Substitutions in a minibinder against a DUF2835 domain-containing protein

The starting design was an 80-residue minibinder that sat with its four strands against a DUF2835 domain-containing protein from Gammaproteobacteria. All structures and outcomes here were predicted by a model, and real binding may differ.

Target, possibly one domain of the protein: MNNTTTNSTYYFFSINVPYSQCEALYSPSAPNVVLVADNGVKVQVPTSRLRQFITSQGVKGRFRMTVNAQLKIVAFERVR

Starting binder: MKETPGEFITENDDGTVTVTIFAVVTDDPEYKRRVRRRLRRRARRVAKRYIGEGFELLYDHAFELNNVLQHTLTFKRKKQ

Predicted starting complex, target first:
Amino acid sequence: MNNTTTNSTYYFFSINVPYSQCEALYSPSAPNVVLVADNGVKVQVPTSRLRQFITSQGVKGRFRMTVNAQLKIVAFERVR
Amino acid sequence: MKETPGEFITENDDGTVTVTIFAVVTDDPEYKRRVRRRLRRRARRVAKRYIGEGFELLYDHAFELNNVLQHTLTFKRKKQ
Repeated sequence: MNNTTTNSTYYFFSINVPYSQCEALYSPSAPNVVLVADNGVKVQVPTSRLRQFITSQGVKGRFRMTVNAQLKIVAFERVR
Repeated sequence: MKETPGEFITENDDGTVTVTIFAVVTDDPEYKRRVRRRLRRRARRVAKRYIGEGFELLYDHAFELNNVLQHTLTFKRKKQ
């Protein structure tokens, strides 16, 4: 059988967070943040995933989050 | 229809519990004010419940990020 039950799901986010809001990404009291994907789904994303993309302009761009069949986040990548 | 804030509950590795209460907002400042008030009311109820169950509130952090208002509460069980 060539079929598998392990398919990945992709969520896309358009993120435009000014640098002034990025302080929340370093708060130990908020290890995750809630984001809304393009399809309307509300998702908790670990702040560590977003911190990688902080620049002097904040976090800006379009991102793809990859979730495996066990609903674990396996990647969070800039696509633009 | 019941339009209540969303909620995630996370058990952290250090044994603390984080409750995240959230709502999606628009740019309308009056709408944001109403939603912030609703979130604060829900946060007070959550804190009262956990404190009554023997928890101590360690952190209380409210912020906006990418059009989501979020209110995080982190608790630890009090020593007897």

Target residues are labelled as such, and all others belong to the binder. F8 on strand 1 lay against target V34 and Q44, and F22 on strand 2 against target V34 and K42. Along strand 3, Y59 touched target S29, H61 met target A24 and hydrogen-bonded to target S27, F63 covered target A24, A30 and V33, and L65 reached target V17 and L25. In the following loop, N66 hydrogen-bonded to the backbone of target S14 and N16 while resting on target I15 and V17. On strand 4, V68 and Q70 both touched target V34, and Q70 also bonded to its backbone and met target V33.

The first mutant carried F22W and V68I, and the predicted binding call was no real change. Tryptophan met the same target V34 and K42 as phenylalanine had, while isoleucine kept target V34 and added target V36. There seemed to be room for larger hydrophobic side chains, but little reward. The starting design remained the running best.

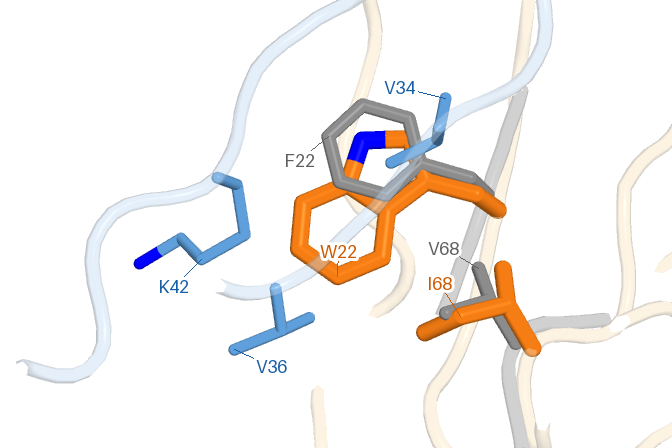
F22W and V68I near target V34, V36 and K42, with old side chains in gray, new ones in orange and target residues in blue. The close-ups each come from a single predicted structure, whose polar contacts are dashed; some don't hold up in repeat predictions, and the text doesn't count them.

Next came N66F with Q70F: a large predicted impairment. F66 rested on target N16 and F70 on target V33 and V34, but the side-chain hydrogen bonds to the backbone of target S14, N16 and V34 were gone. A phenyl ring cannot donate or accept as an amide does, which plausibly explained the loss.

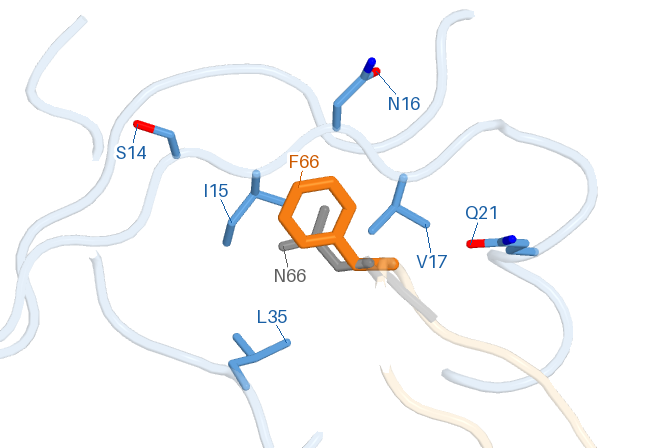
N66F beside target S14, I15, N16, V17 and Q21.

Relative to the running best, L65F with T72E made the modelled interaction stronger. The ring at 65 kept target V17 and L25 and spread onto target I15, V33, L35 and L50, a hydrophobic patch suited to a broad nonpolar side chain. On strand 4, E72 settled against target A30, which threonine had only grazed. Either substitution could have helped, and both were carried forward.

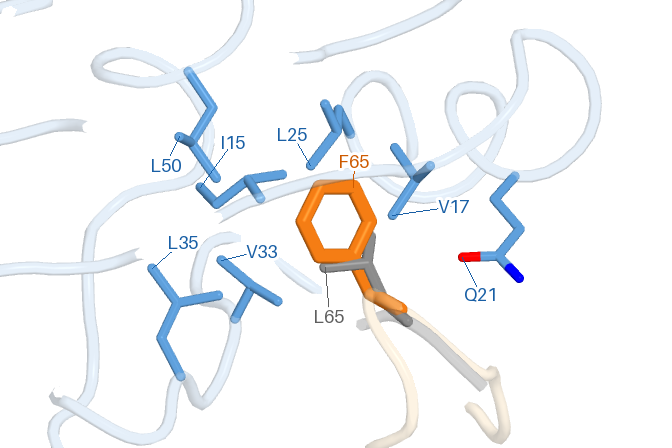
L65F among target I15, V17, L25, V33, L35 and L50.

The sequence containing F8Q and Q70W was predicted to bind far more loosely. The model could not place it reliably, so there were no new contacts to read. F8 had covered target V34, V43 and Q44, and Q70 had bonded to the backbone of target V34. Giving up an aromatic contact and an amide together may have been too much.

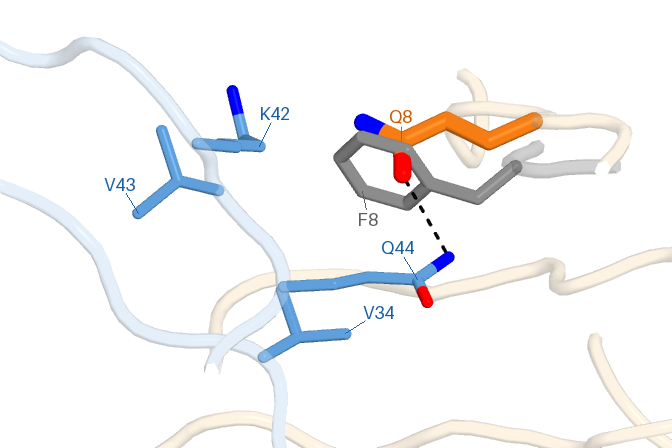
F8Q with target V34, K42, V43 and Q44.

After Y59K and E72H, the binder showed a computed gain in affinity over the running best. Lysine took over tyrosine's contact with target S29, and histidine took over glutamate's with target A30. The pair made the binder more positive, but the unchanged partners offered no clear explanation. Both substitutions were kept.

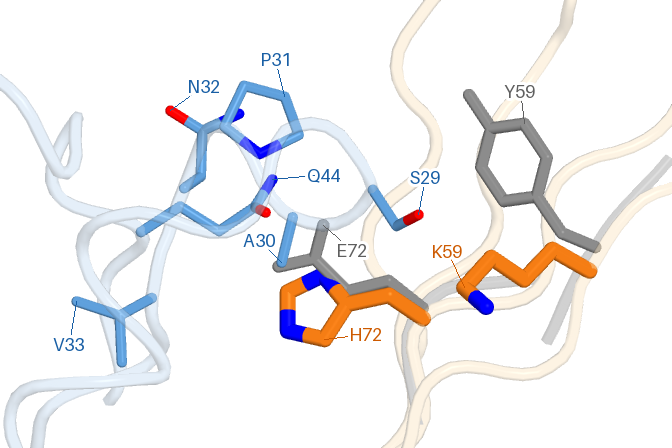
E72H and Y59K near target S29, A30, P31 and N32.

For H61K with H71L, the predicted call was essentially no change. Lysine gave up histidine's hydrogen bond to target S27, but still lay along target S27, S29 and A30 and also reached target A24, so that bond looked dispensable. Position 71 on strand 4 had no consistent target partner in either form. The running best stood.

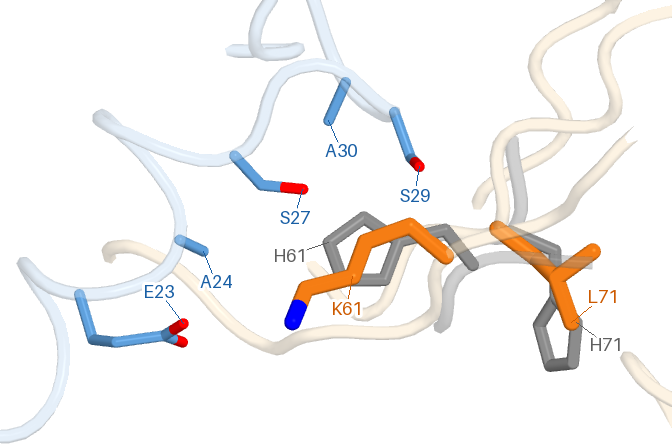
H61K and H71L with target A24, S27, S29 and A30.

T4Q with F22W was, by prediction, a probable wash. Loop position 4 did not engage the target before or after, and tryptophan again simply inherited target V34 and K42. The smaller phenylalanine ring apparently covered that surface well enough, and neither substitution was kept.

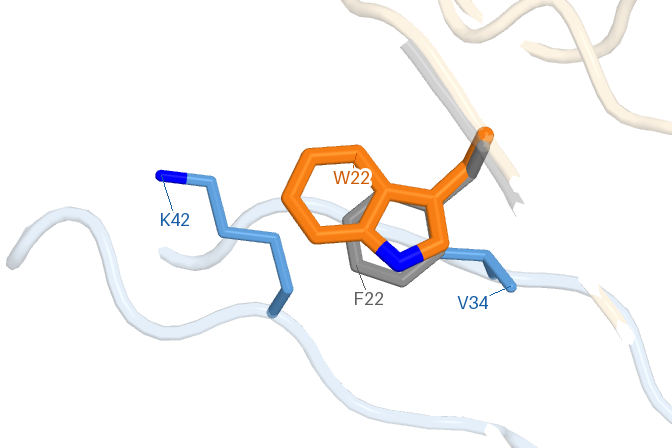
F22W beside target V34 and K42.

Compared with the running best, F8L with F65M weakened the predicted interaction. Leucine kept target Q44 but lost target V34 and V43. Methionine held target V17 and L25 but let go of target I15, Q21, V33, L35 and L50. Reduced nonpolar coverage was a likely cause, though the cost could not be divided between the sites.

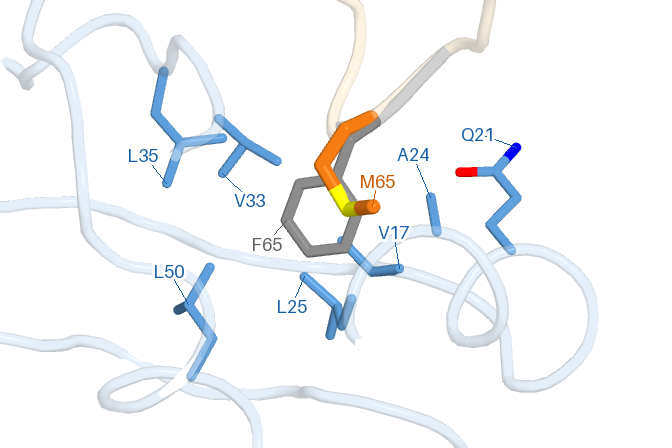
F65M among target V17, Q21, L25, V33, L35 and L50.

The mutant containing F22Y and N66Y bound much more loosely in the model. Y22 kept target V34 and K42. Y66 still bonded to the backbone of target S14 but no longer to that of target N16, and neighbouring F65 lost target I15. The bulky phenol may have fitted badly where a compact amide had bridged the backbone, although the added hydroxyl at 22 could also have mattered.

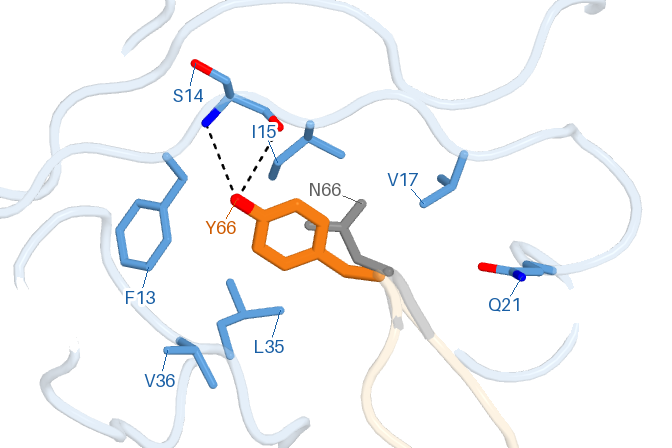
N66Y beside target S14, I15, V17 and Q21.

With F63H and V68P, the expected affinity fell far below the running best, and no dependable binding arrangement emerged. F63 had covered nonpolar target A24, A30 and V33, and V68 had touched target V34. Histidine is more polar than that patch would seem to favor, while proline lacks the backbone NH used in strand pairing and may have distorted strand 4.

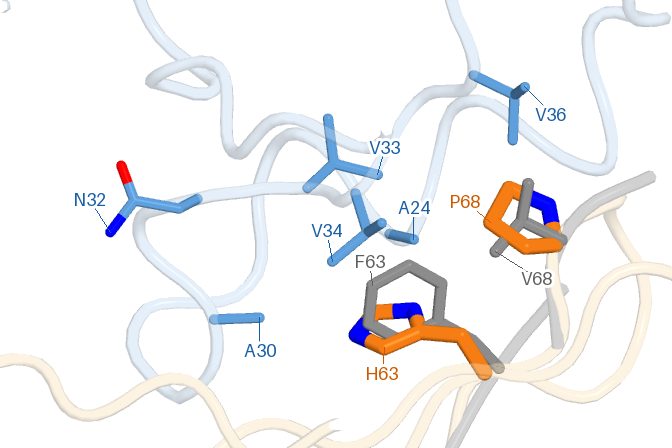
F63H and V68P, laid onto the earlier design's pose, with target A24, A30, V33 and V34.

The computed call for T10N, T18I, A23R and H61K together was a gain. On strand 2, I18 found target P31, a nonpolar ring that threonine had not held, while position 23 still had no lasting target contact. N10 on strand 1 preserved threonine's hydrogen bond to target Q44. K61 kept target S29 but lost target S27 and A30. The new proline contact was a plausible contributor, though it was not tested alone. All four substitutions entered the running best.

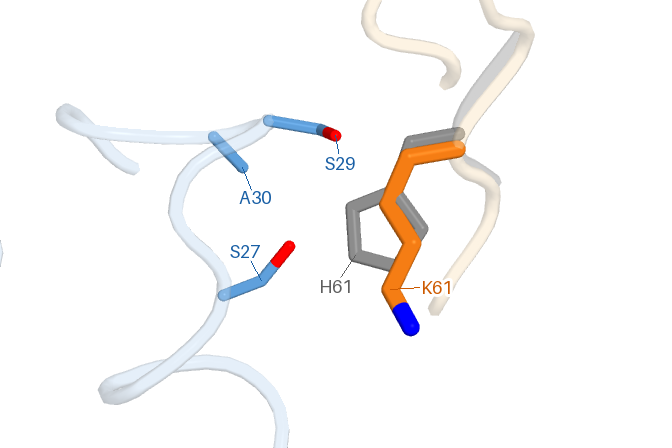
H61K near target S27, S29 and A30.

Then came F22L with N66T: a severe predicted impairment. Leucine still met target V34 and K42. Threonine stayed on target V17 but lost target I15 and the bonds to the backbone of target S14 and N16, and nearby V68 came off target V34. Being small and polar was apparently not enough to reproduce asparagine's bonds, though losing the ring at 22 may have cost something too.

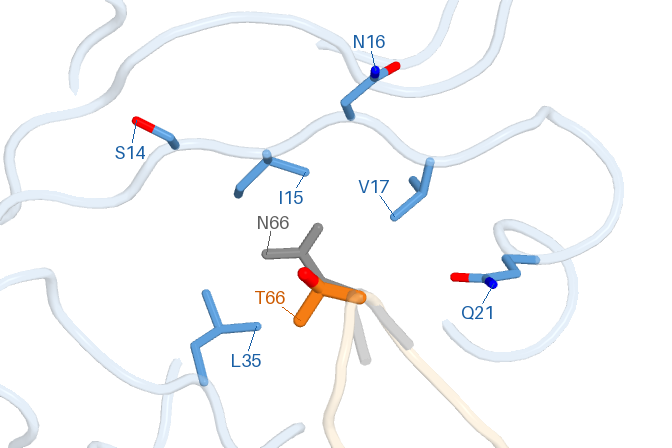
N66T beside target S14, I15, N16 and V17.

Against the running best, F8H with F22K made the computed interaction weaker. Like leucine earlier, histidine at 8 retained target Q44 but lost target V34 and V43. K22 kept phenylalanine's partners but put a positive side chain beside target K42. Poorer coverage of the valines and charge repulsion were both reasonable suspects.

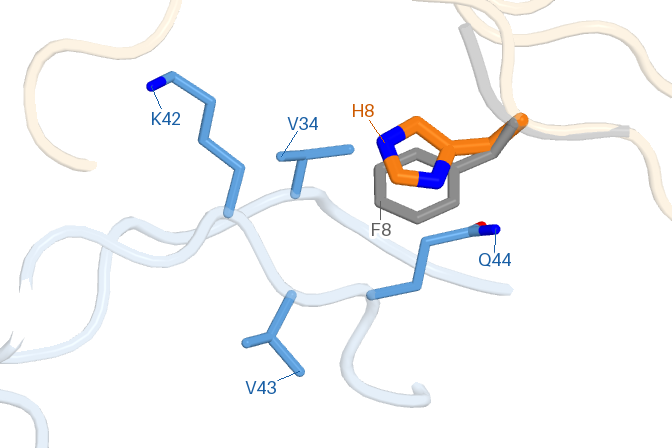
F8H with target V34, K42, V43 and Q44.

The sequence with F8Y, K61L, N66Q and V68F was expected to bind far less tightly. Y8 lost target V43, L61 stayed on target S29, and Q66 kept the bonds to the backbone of target S14 and N16. F68 extended from target V34 to target L35, V36 and K42. These contacts did not explain so large a drop. The longer amide or the bulkier ring might have introduced strain.

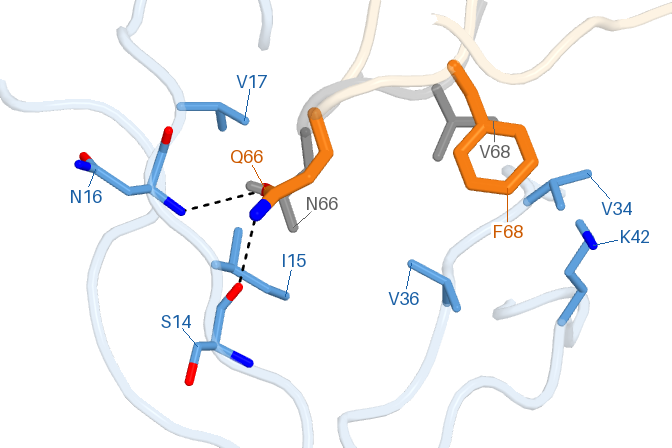
N66Q and V68F with target S14, N16, V34, V36 and K42.

After N10D, I18Q, F22L and V68T, the binder showed a large loss in modelled affinity. D10 lost the bond to target Q44, Q18 traded target P31 for a bond to the backbone of target S29, and T68 only brushed target V34 and V36. L22 kept target V34 and K42. Replacing hydrophobic contacts with polar groups may have hurt, but no single substitution could be blamed.

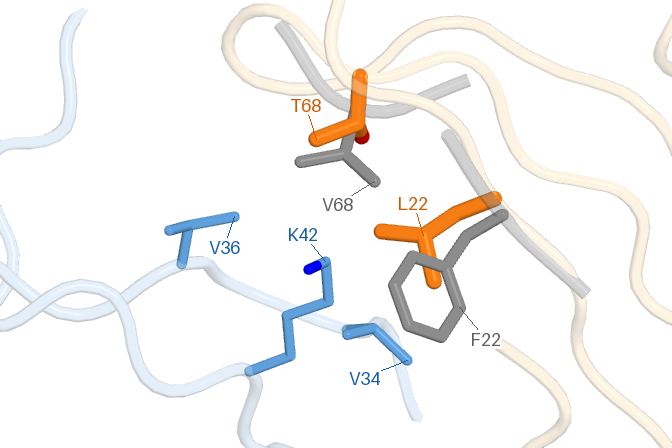
F22L and V68T near target V34, V36 and K42.

The predicted call for N10T, F65G, Q70I and H72R was a heavy loss, with no trustworthy placement on the target. Threonine had already served at 10, and arginine's effect on the contact with target A30 was unknown. Likelier causes were glycine, which left no side chain for the patch around target V17 and L25, and isoleucine, which had no amide for the backbone of target V34.

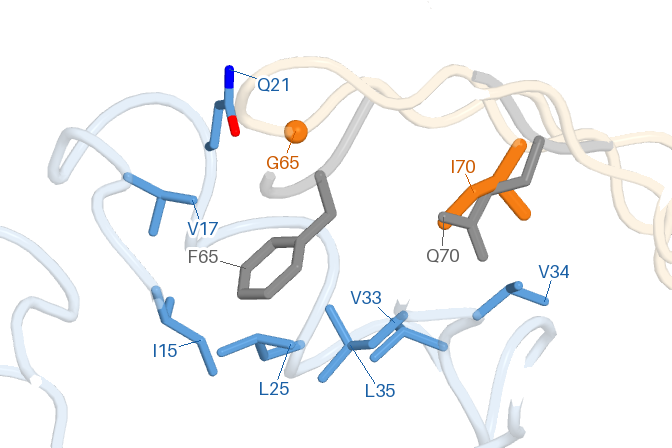
F65G and Q70I, laid onto the earlier design's pose, with target V17, L25, V33, V34 and L35.

E64D with F65L came out as a probable wash in the model. Either acid at 64 on strand 3 only skimmed target Q21. Leucine kept target V17 and L25 and gained target V33, while losing target Q21, L35 and L50. That leucine sufficed here cautioned against crediting the earlier gain to L65F alone. The running best kept E64 and F65.

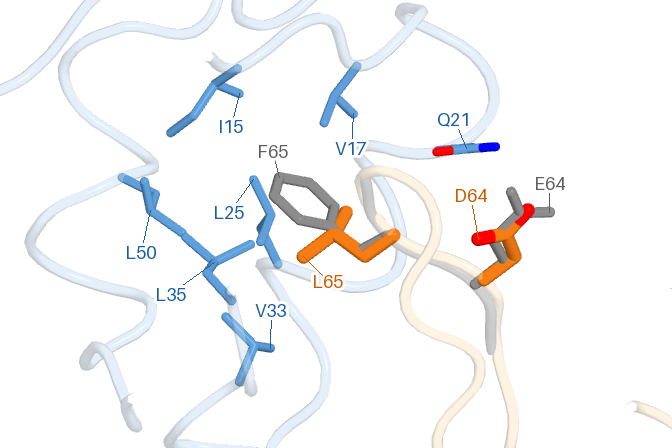
F65L and E64D with target V17, Q21, L25, V33, L35 and L50.

Relative to the running best, K61G with H72V made the predicted interaction weaker. Glycine hardly reached target S29, where lysine had rested, while valine kept histidine's contact with target A30. Glycine's flexibility may also have loosened strand 3, although a cost from valine could not be excluded.

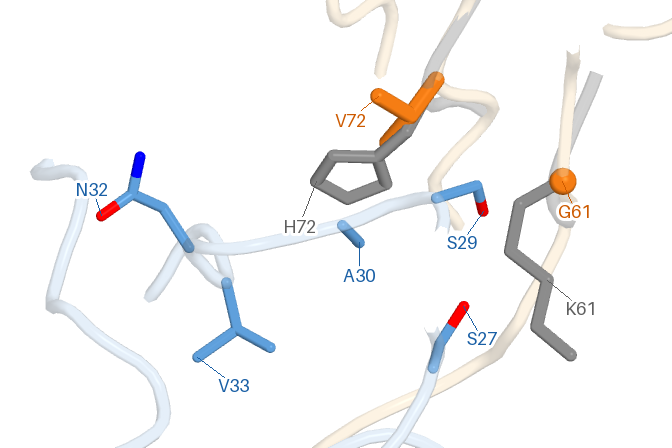
H72V and K61G near target S27, S29 and A30.

The mutant containing I18V and Q70L was computed to bind much more loosely. The shorter valine no longer held target P31. Leucine touched target V33 but lost glutamine's contact with target V34 and the bond to its backbone. As with the phenylalanine tried at 70, a nonpolar contact seemed a poor exchange for that bond, with I18V possibly adding to the loss.

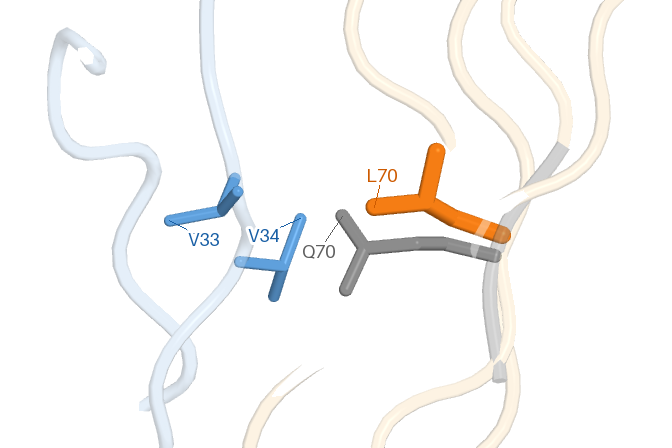
Q70L beside target V33 and V34.

The best design overall was the eleventh mutant, which differed from the start by T10N, T18I, A23R, Y59K, H61K, L65F and T72H. It was predicted to bind far better than the starting design, with a confidently modelled interface.

Final binder: MKETPGEFINENDDGTVIVTIFRVVTDDPEYKRRVRRRLRRRARRVAKRYIGEGFELLKDKAFEFNNVLQHHLTFKRKKQ

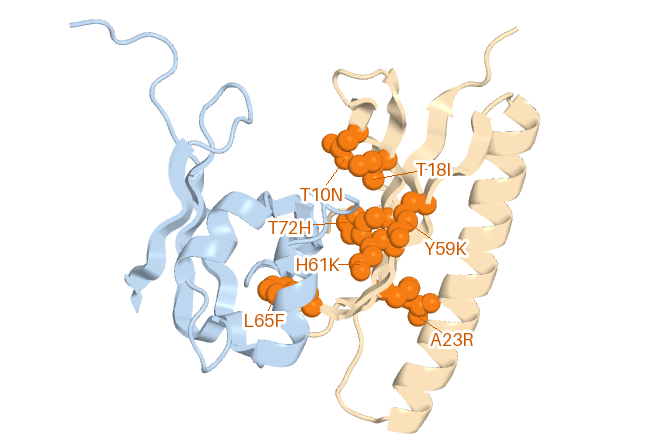
The whole final complex, with the target in pale blue, the binder in pale orange and side chains that differ from the start as orange spheres.

Overall, the predictions favored hydrophobic coverage anchored by amides that bonded to the target backbone. The amides were N66, facing target S14 and N16, and Q70, facing target V34. Every mutant that replaced either fared far worse, even with glutamine at 66, although each carried other substitutions too. Coverage came from phenylalanine at 8 and 63, phenylalanine or tryptophan at 22, valine or isoleucine at 68, and phenylalanine or leucine at 65 against target V17 and L25.

Along the target loop from S29 to P31, the favored combination was K59, K61, H72 and I18, while either threonine or asparagine at 10 could bond to target Q44. The predictions argued against losing the anchoring amides, placing polar side chains over target V34, or putting glycine or proline into the contacting strands.